Target, a bacterial nucleotide-binding protein: MTLLVSDTGPIISLLLVDLFDIIEKLFPDYLIPDAVWKELTNHNEILPFKRELSILSQKSRIINDYYFPISGIDKGETETIILCKNLNADILLIDDKKARQKAELLGIKCIGTLGLLYFAKQKMIIHELRPIFMKLIENKRYYSKKYINMFLTKSEEFPI

Starting minibinder: MSPFAKLILDLEKAGKLSPEATVLLLFRYADEDEPPPGAEEEVEEFLKENPDGSSFLFGDDDQ

Structure prediction before any mutation:
């Protein structure tokens, strides 16, 4: 089956809109590296999500070495890329442009939070994107208006 | 929208790009006014991987 590895940002975004469970519904096999788990446990806004954090702790994997450091991105992003390569993951869930570009140079396919949500609608897991995208903005999760409206238009919803 | 983003969407409508490939390519290029060098070759690689536009992430299970 398809293996997904996730970075911190998309998980926080999904928690803040109460849609964390779509990750497993779309990708039953998913993992996070230990660095991402540690970033999540240090993020005060999501500490109340105890059920979801318990699930994520079971999805965490320790990377015992680093075959190649990656400049210009943080430790969590570096570990997601290394974990993807070590396990031949099919897709990386990540929103950061610099980290995405580096993963793509290594042949890793990348999807962002908005693309994941788009597929959740296409699979009828969620009904509408527009209210969810507005909720992301309200929770200060920043995506360009051009990128947001591209998905809304593609999904036949009114742009913001 | 940029002419390159429109090309990607038109390829999906024609059945030449899977929805998954379209979303991945738009993630890379939706905010760019002009495609960077290599963007057209990347689209061609996705076309070669899925010549009939079939799903590669979710499988084609009967829903």

The target site combines a hydrophobic surface, including Phe27, Ile91, Ile111 and Phe119, with charged residues such as Glu104, Lys109 and Lys154. The binder meets it mainly through its second helix and a C-terminal loop. All structures and binding effects here come from calculation, not experiment. Each round changes the baseline, the best design so far.

## Round 1

Binder Glu12 forms a salt bridge with target Lys154, and binder Leu24 rests against target Lys109. What follows from changing Glu12 to Leu and Leu24 to Ile?

Prediction: The variant binds much more weakly, with no reliable placement. Leucine cannot pair with a charge, and β-branched isoleucine may suit the helix less well.

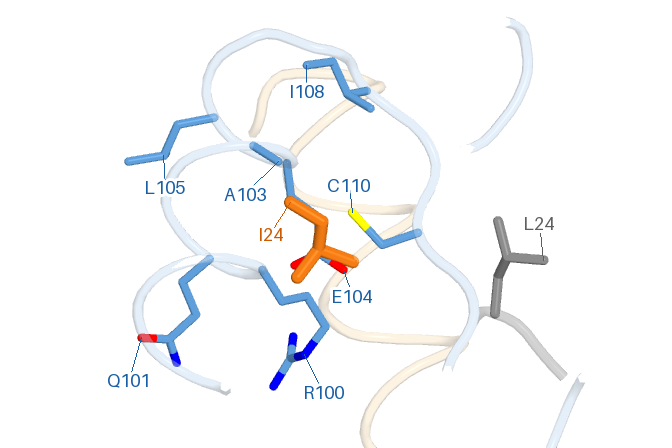
Leu24 to Ile, overlaid on the baseline pose near target Glu104 and Cys110, with the old side chain gray, the new orange and target residues blue. These views use one predicted model apiece and draw its polar contacts as dashes; the text goes by what most predictions agree on, which may be fewer bonds.

## Round 2

Binder Leu57 touches target Ile91 and hydrogen-bonds through its backbone to target Thr2. How does Leu57 to Ile fare alongside Glu12 to Ser, at the salt bridge?

Prediction: Binding is far weaker, and the pose is uncertain. Serine is uncharged and short, so losing the Lys154 pairing may again contribute.

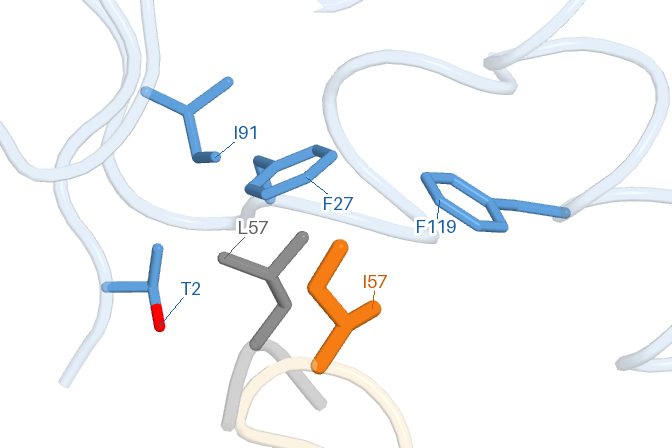
Leu57 to Ile beside target Thr2, Phe27, Ile91 and Phe119.

## Round 3

Binder Leu9 and Leu24 lie against target Lys154 and Lys109, respectively. What do Leu9 to Thr and Leu24 to Ala do?

Prediction: The binder holds much more weakly and finds no clear position. Both replacements offer less nonpolar surface to the lysines' hydrocarbon stems, a plausible cost.

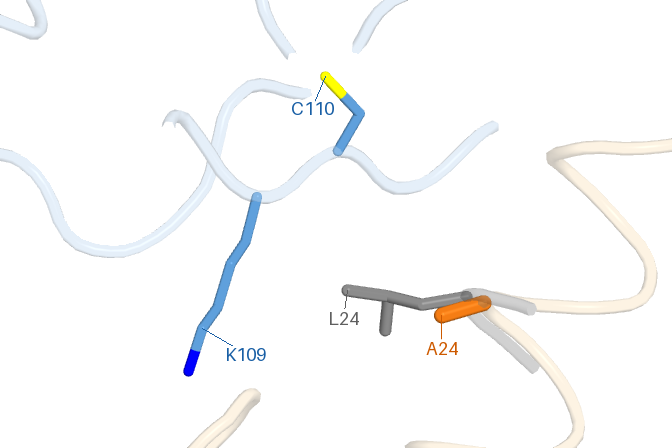
Leu24 to Ala beside target Lys109 and Cys110.

## Round 4

What happens with Leu24 to Phe, at the binder's contact with target Lys109, plus Gln63 to Asp, at a terminus with no lasting target contact?

Prediction: This pair binds more weakly, without a dependable pose. The ring may fit poorly where leucine sat, though an effect of Asp63 cannot be excluded.

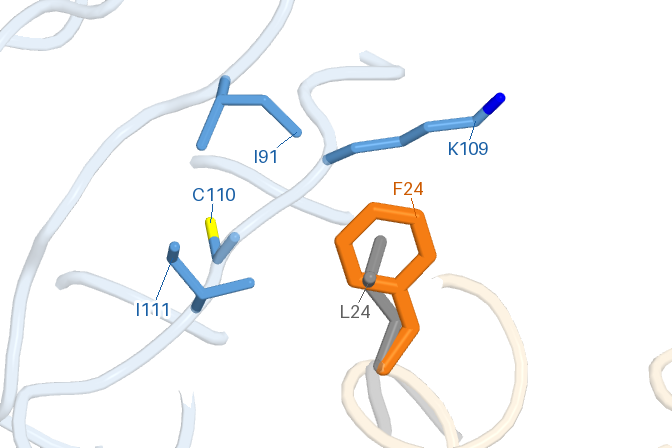
Leu24 to Phe among target Ile91, Lys109, Cys110 and Ile111.

## Round 5

Binder Pro19 grazes target Phe119, while binder Phe58 nestles among target Leu26, Phe27, Phe119 and Lys123. What comes of Pro19 to Leu and Phe58 to Val?

Prediction: Binding weakens, and the placement is unresolved. Valine probably leaves much of the ring's space empty.

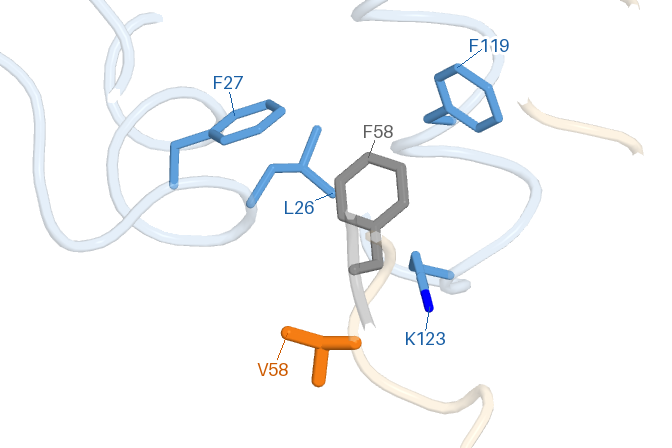
Phe58 to Val, overlaid on the baseline pose near target Leu26, Phe27, Phe119 and Lys123.

## Round 6

Binder Leu26 contacts target Met150, and binder Ala30 brushes target Lys146, Tyr147 and Met150. What is the effect of Leu26 to Lys and Ala30 to Gln?

Prediction: The design binds far more weakly and has no convincing pose. Lysine may be repelled by nearby target lysines, and glutamine may be too bulky.

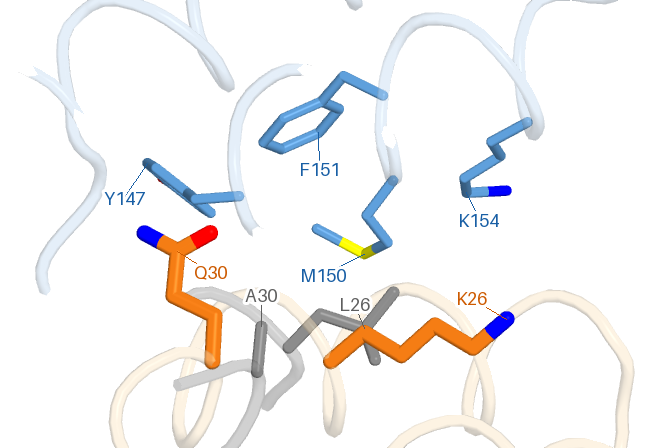
Leu26 to Lys and Ala30 to Gln, overlaid on the baseline pose near target Tyr147, Met150 and Lys154.

## Round 7

Binder Val23 meets target Ile111, Gly115, Tyr118, Phe119 and Phe151; binder Phe27 meets target Asp95, Arg100, Cys110, Ile111, Gly112 and Tyr147. How do Val23 to Phe and Phe27 to Tyr fare?

Prediction: Binding is much weaker, with no trustworthy arrangement. Crowding is plausible, especially where a ring replaces the small, enclosed valine.

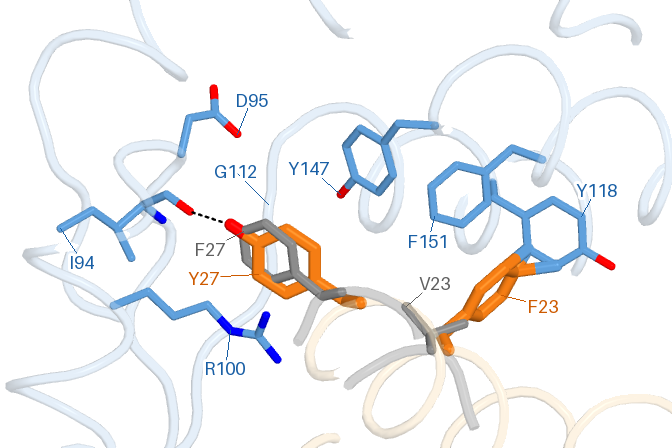
Phe27 to Tyr and Val23 to Phe near target Ile94, Arg100, Tyr118 and Phe151.

## Round 8

Binder Asp31 hydrogen-bonds to target Ser144, and binder Phe46 leans on target Lys109. What results from Asp31 to Ser and Phe46 to Tyr?

Prediction: The pair binds much more weakly, leaving the pose in doubt. Serine might miss the hydrogen bond, or tyrosine's hydroxyl might disturb packing.

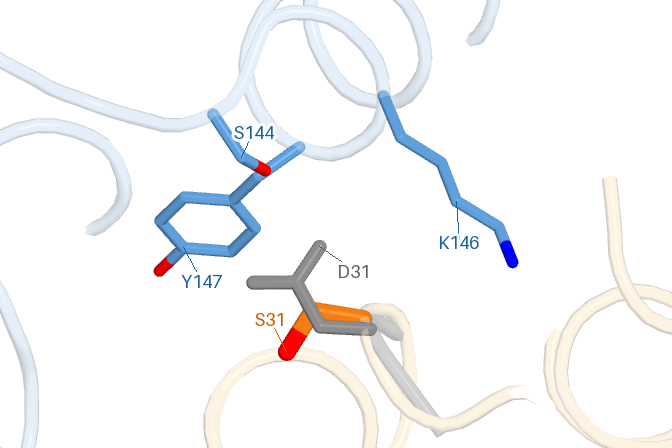
Asp31 to Ser beside target Ser144, Lys146 and Tyr147.

## Round 9

Binder Leu24 and Phe56 both touch target Lys109, while binder Phe27 sits between target Arg100 and Tyr147. What about Leu24 to Gln, Phe27 to His and Phe56 to Leu?

Prediction: Together they bind far more weakly, and no clear complex emerges. Each gives up hydrophobic surface, which may explain the loss.

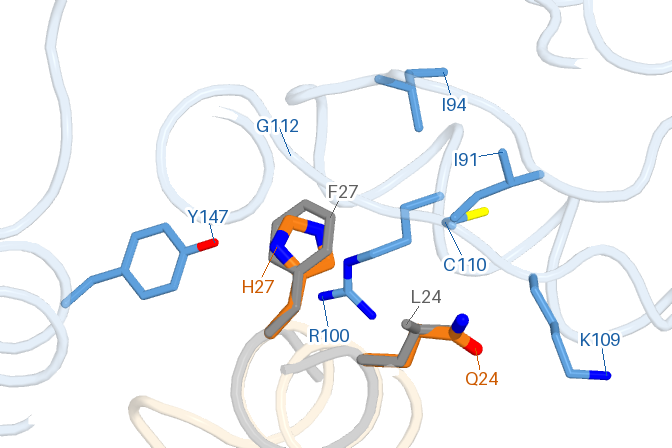
Phe27 to His and Leu24 to Gln, overlaid on the baseline pose near target Arg100, Lys109 and Tyr147.

## Round 10

Binder Leu9 touches target Lys154, and binder Asp31 bonds to target Ser144. What follows Leu9 to Gln with Asp31 to Thr?

Prediction: Binding falls steeply, with no settled orientation. Losing either a nonpolar contact or a negative charge near target Lys146 could be responsible.

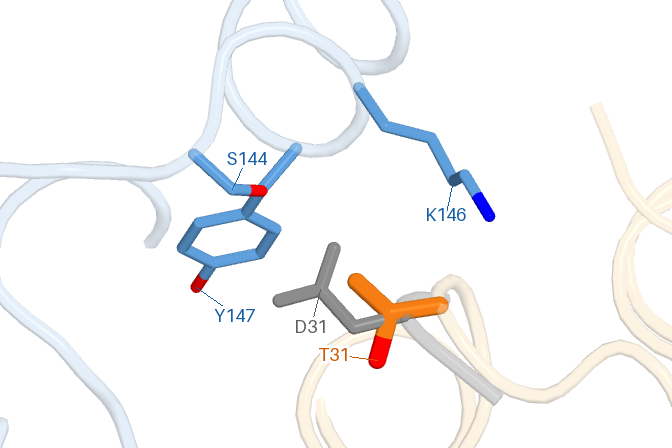
Asp31 to Thr, overlaid on the baseline pose near target Ser144, Lys146 and Tyr147.

## Round 11

Binder Thr22 just reaches target Lys154, and binder Arg28 makes a salt bridge with target Glu104. What do Thr22 to Leu and Arg28 to Ile do?

Prediction: The variant binds much more weakly and cannot be placed reliably. Isoleucine is probably a poor neighbor for the glutamate's charge.

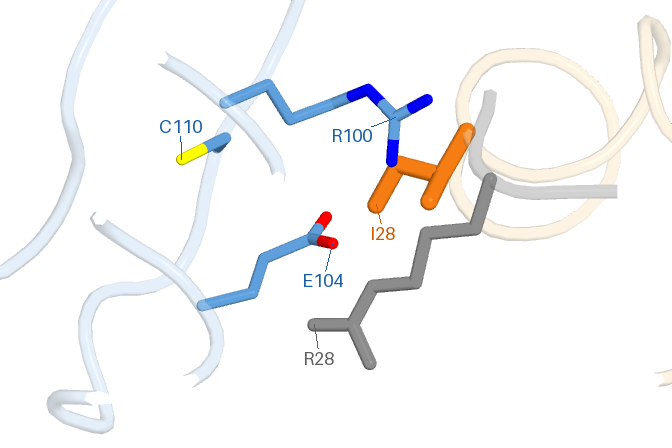
Arg28 to Ile, overlaid on the baseline pose near target Arg100, Glu104 and Cys110.

## Round 12

Target Lys109 touches binder Leu24 and forms a salt bridge with binder Glu49. How does Leu24 to Phe fare with Glu49 to Lys?

Prediction: Binding is far weaker, and the geometry is uncertain. The drop exceeds that with Phe24 in round 4, suggesting that the charge reversal adds repulsion.

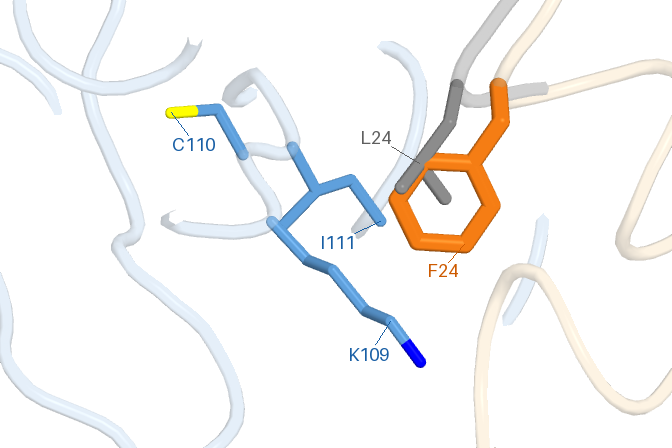
Leu24 to Phe beside target Lys109, Cys110 and Ile111.

## Round 13

Binder Pro51 has no steady target contact, while binder Leu57 meets target Thr2 and Ile91. What comes of Pro51 to Glu and Leu57 to Met?

Prediction: This design binds more tightly and becomes the baseline. Met57 keeps the backbone bond to Thr2 and the Ile91 contact, adding target Phe27, Ile111 and Phe119; binder Phe56 now reaches Ile91 too. Flexible, unbranched methionine probably fills this hydrophobic patch better. Glu51 makes no lasting contact but could help indirectly.

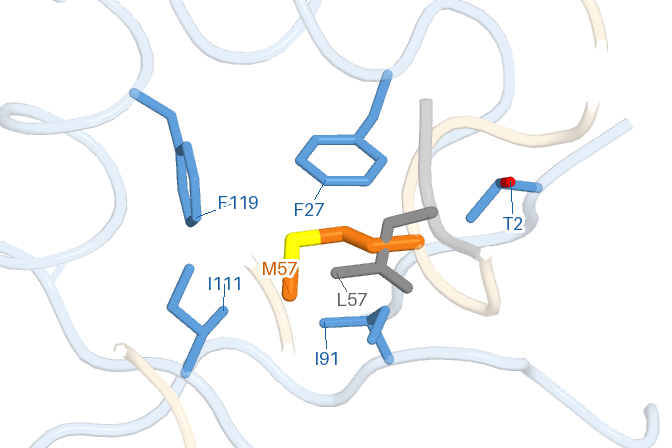
Leu57 to Met among target Thr2, Phe27, Ile91, Ile111 and Phe119.

## Round 14

Binder Val23 now contacts target Tyr118, Phe119 and Phe151; binder Phe58 contacts target Leu26, Phe27, Phe119 and Lys123. What happens with Val23 to Ile and Phe58 to Ile?

Prediction: The result binds much more weakly, with no credible pose. Position 23 may lack room for another carbon, and position 58 may need its ring.

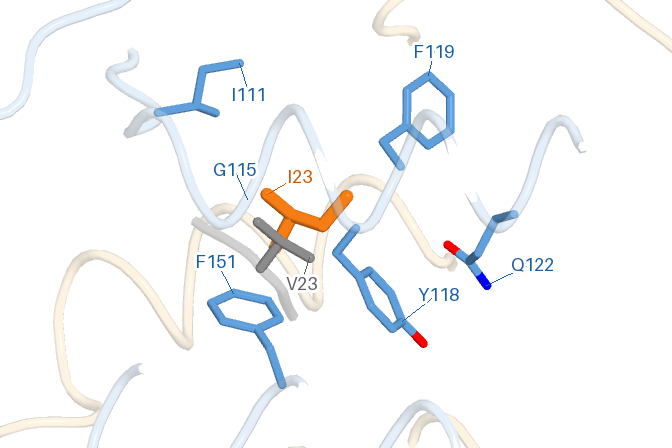
Val23 to Ile near target Ile111, Tyr118, Phe119 and Phe151.

## Round 15

Binder Asp31 still bonds to target Ser144, and binder Phe58 still lies by target Phe27 and Phe119. What about Asp31 to Glu and Phe58 to Leu?

Prediction: Binding weakens sharply, and the placement is doubtful. Leucine may not replace the aromatic packing, while longer glutamate may misplace the hydrogen bond.

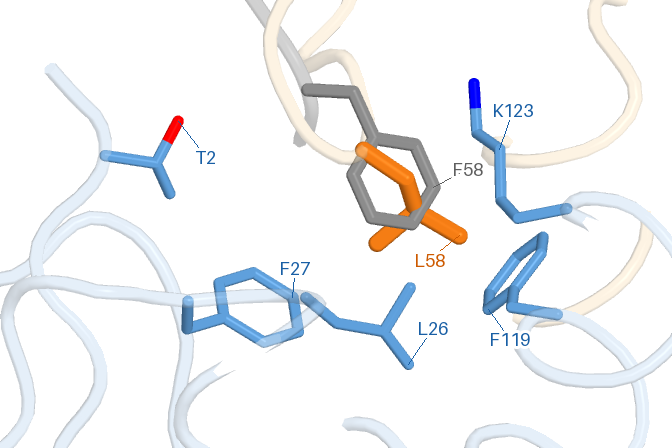
Phe58 to Leu among target Leu26, Phe27, Phe119 and Lys123.

## Round 16

Binder Pro19 skims target Phe119, binder Phe27 lies against target Arg100, Cys110, Ile111, Gly112 and Tyr147, and binder Arg28 pairs with target Glu104. How do Pro19 to Glu, Phe27 to Tyr and Arg28 to Lys fare?

Prediction: The trio binds more tightly, and all three changes carry forward. Glu19 hydrogen-bonds to target Tyr118 and Gln122, touches Phe119 and forms a salt bridge with Lys154. Tyr27 keeps the ring's contacts and adds a hydrogen bond to the backbone of target Ile94. Lys28 touches Glu104 without the salt bridge. The new polar bonds probably outweigh that loss, and Phe23 now looks the likelier culprit in round 7.

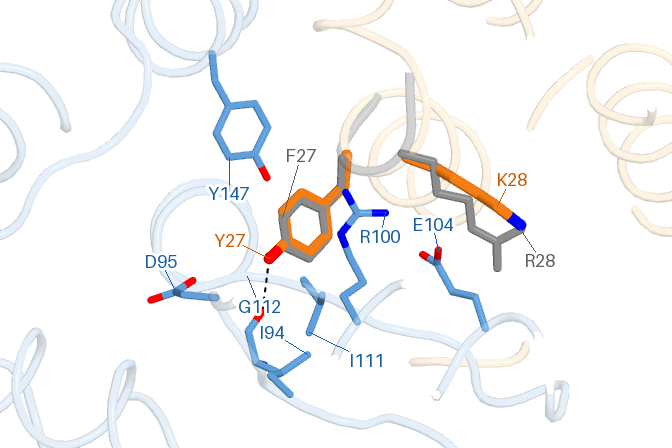
Phe27 to Tyr and Arg28 to Lys near target Ile94, Arg100, Glu104 and Tyr147.

## Round 17

Binder Ala30 now rests on target Met150, and binder Leu47 has no regular target contact. What follows Ala30 to Gly and Leu47 to Ile?

Prediction: Binding tightens, making this the baseline. Gly30 only grazes target Lys146, and Ile47 still makes no steady contact, so the contacts do not explain the gain.

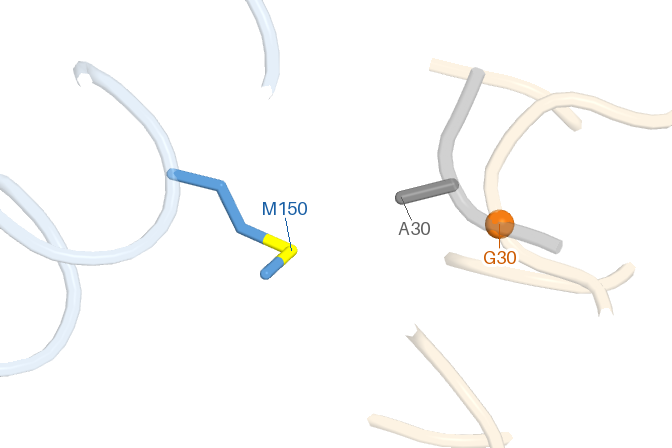
Ala30 to Gly beside target Met150.

## Round 18

Binder Leu26 touches target Met150, and binder Phe56 touches target Ile91 and Lys109. What results from Leu26 to Gln and Phe56 to Tyr?

Prediction: The variant binds far more weakly and lacks a reliable pose. Both changes add polarity at largely nonpolar contacts, which may be costly.

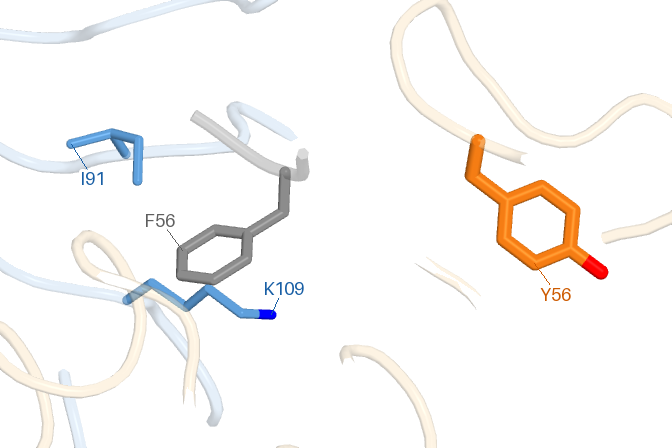
Phe56 to Tyr, overlaid on the baseline pose near target Ile91 and Lys109.

## What the target wants

The best design comes from round 17 and is predicted to bind much more tightly than the start, with a confidently modelled interface: MSPFAKLILDLEKAGKLSEEATVLLLYKYGDEDEPPPGAEEEVEEFIKENEDGSSFMFGDDDQ

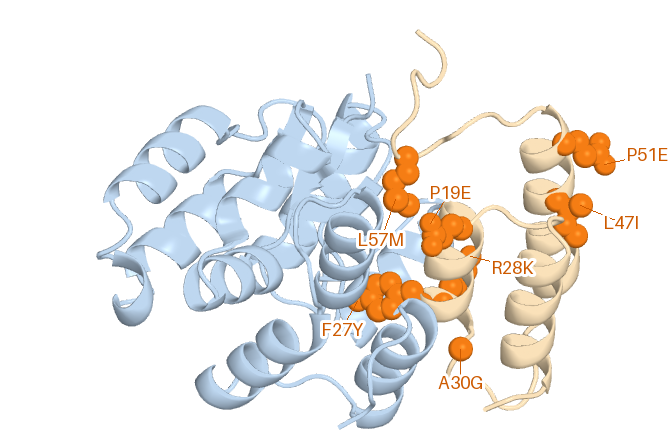
The final complex, with the target pale blue, the binder pale orange and side chains that differ from the start as orange spheres.

Because changes came in groups, individual preferences remain inferences. On the binder's second helix, the predictions favor small Val23 against target Tyr118, Phe119 and Phe151, with Leu24 on target Lys109 and Leu26 on target Met150. They favor tyrosine at binder position 27, bonding to target Ile94's backbone, and glutamate at 19, bonding to target Tyr118 and Gln122.

In the binder's C-terminal loop, they favor flexible Met57 between Phe56 and Phe58, covering target Phe27, Ile91, Ile111 and Phe119. At the edges, binder Glu12 pairs with target Lys154, binder Phe46 rests on target Lys109, and binder Lys28 lies against target Glu104.

The predictions argue against enlarging binder Val23, replacing Leu24, removing the ring at 58, making 26 or 56 more polar, or setting positive charge against the target's lysines.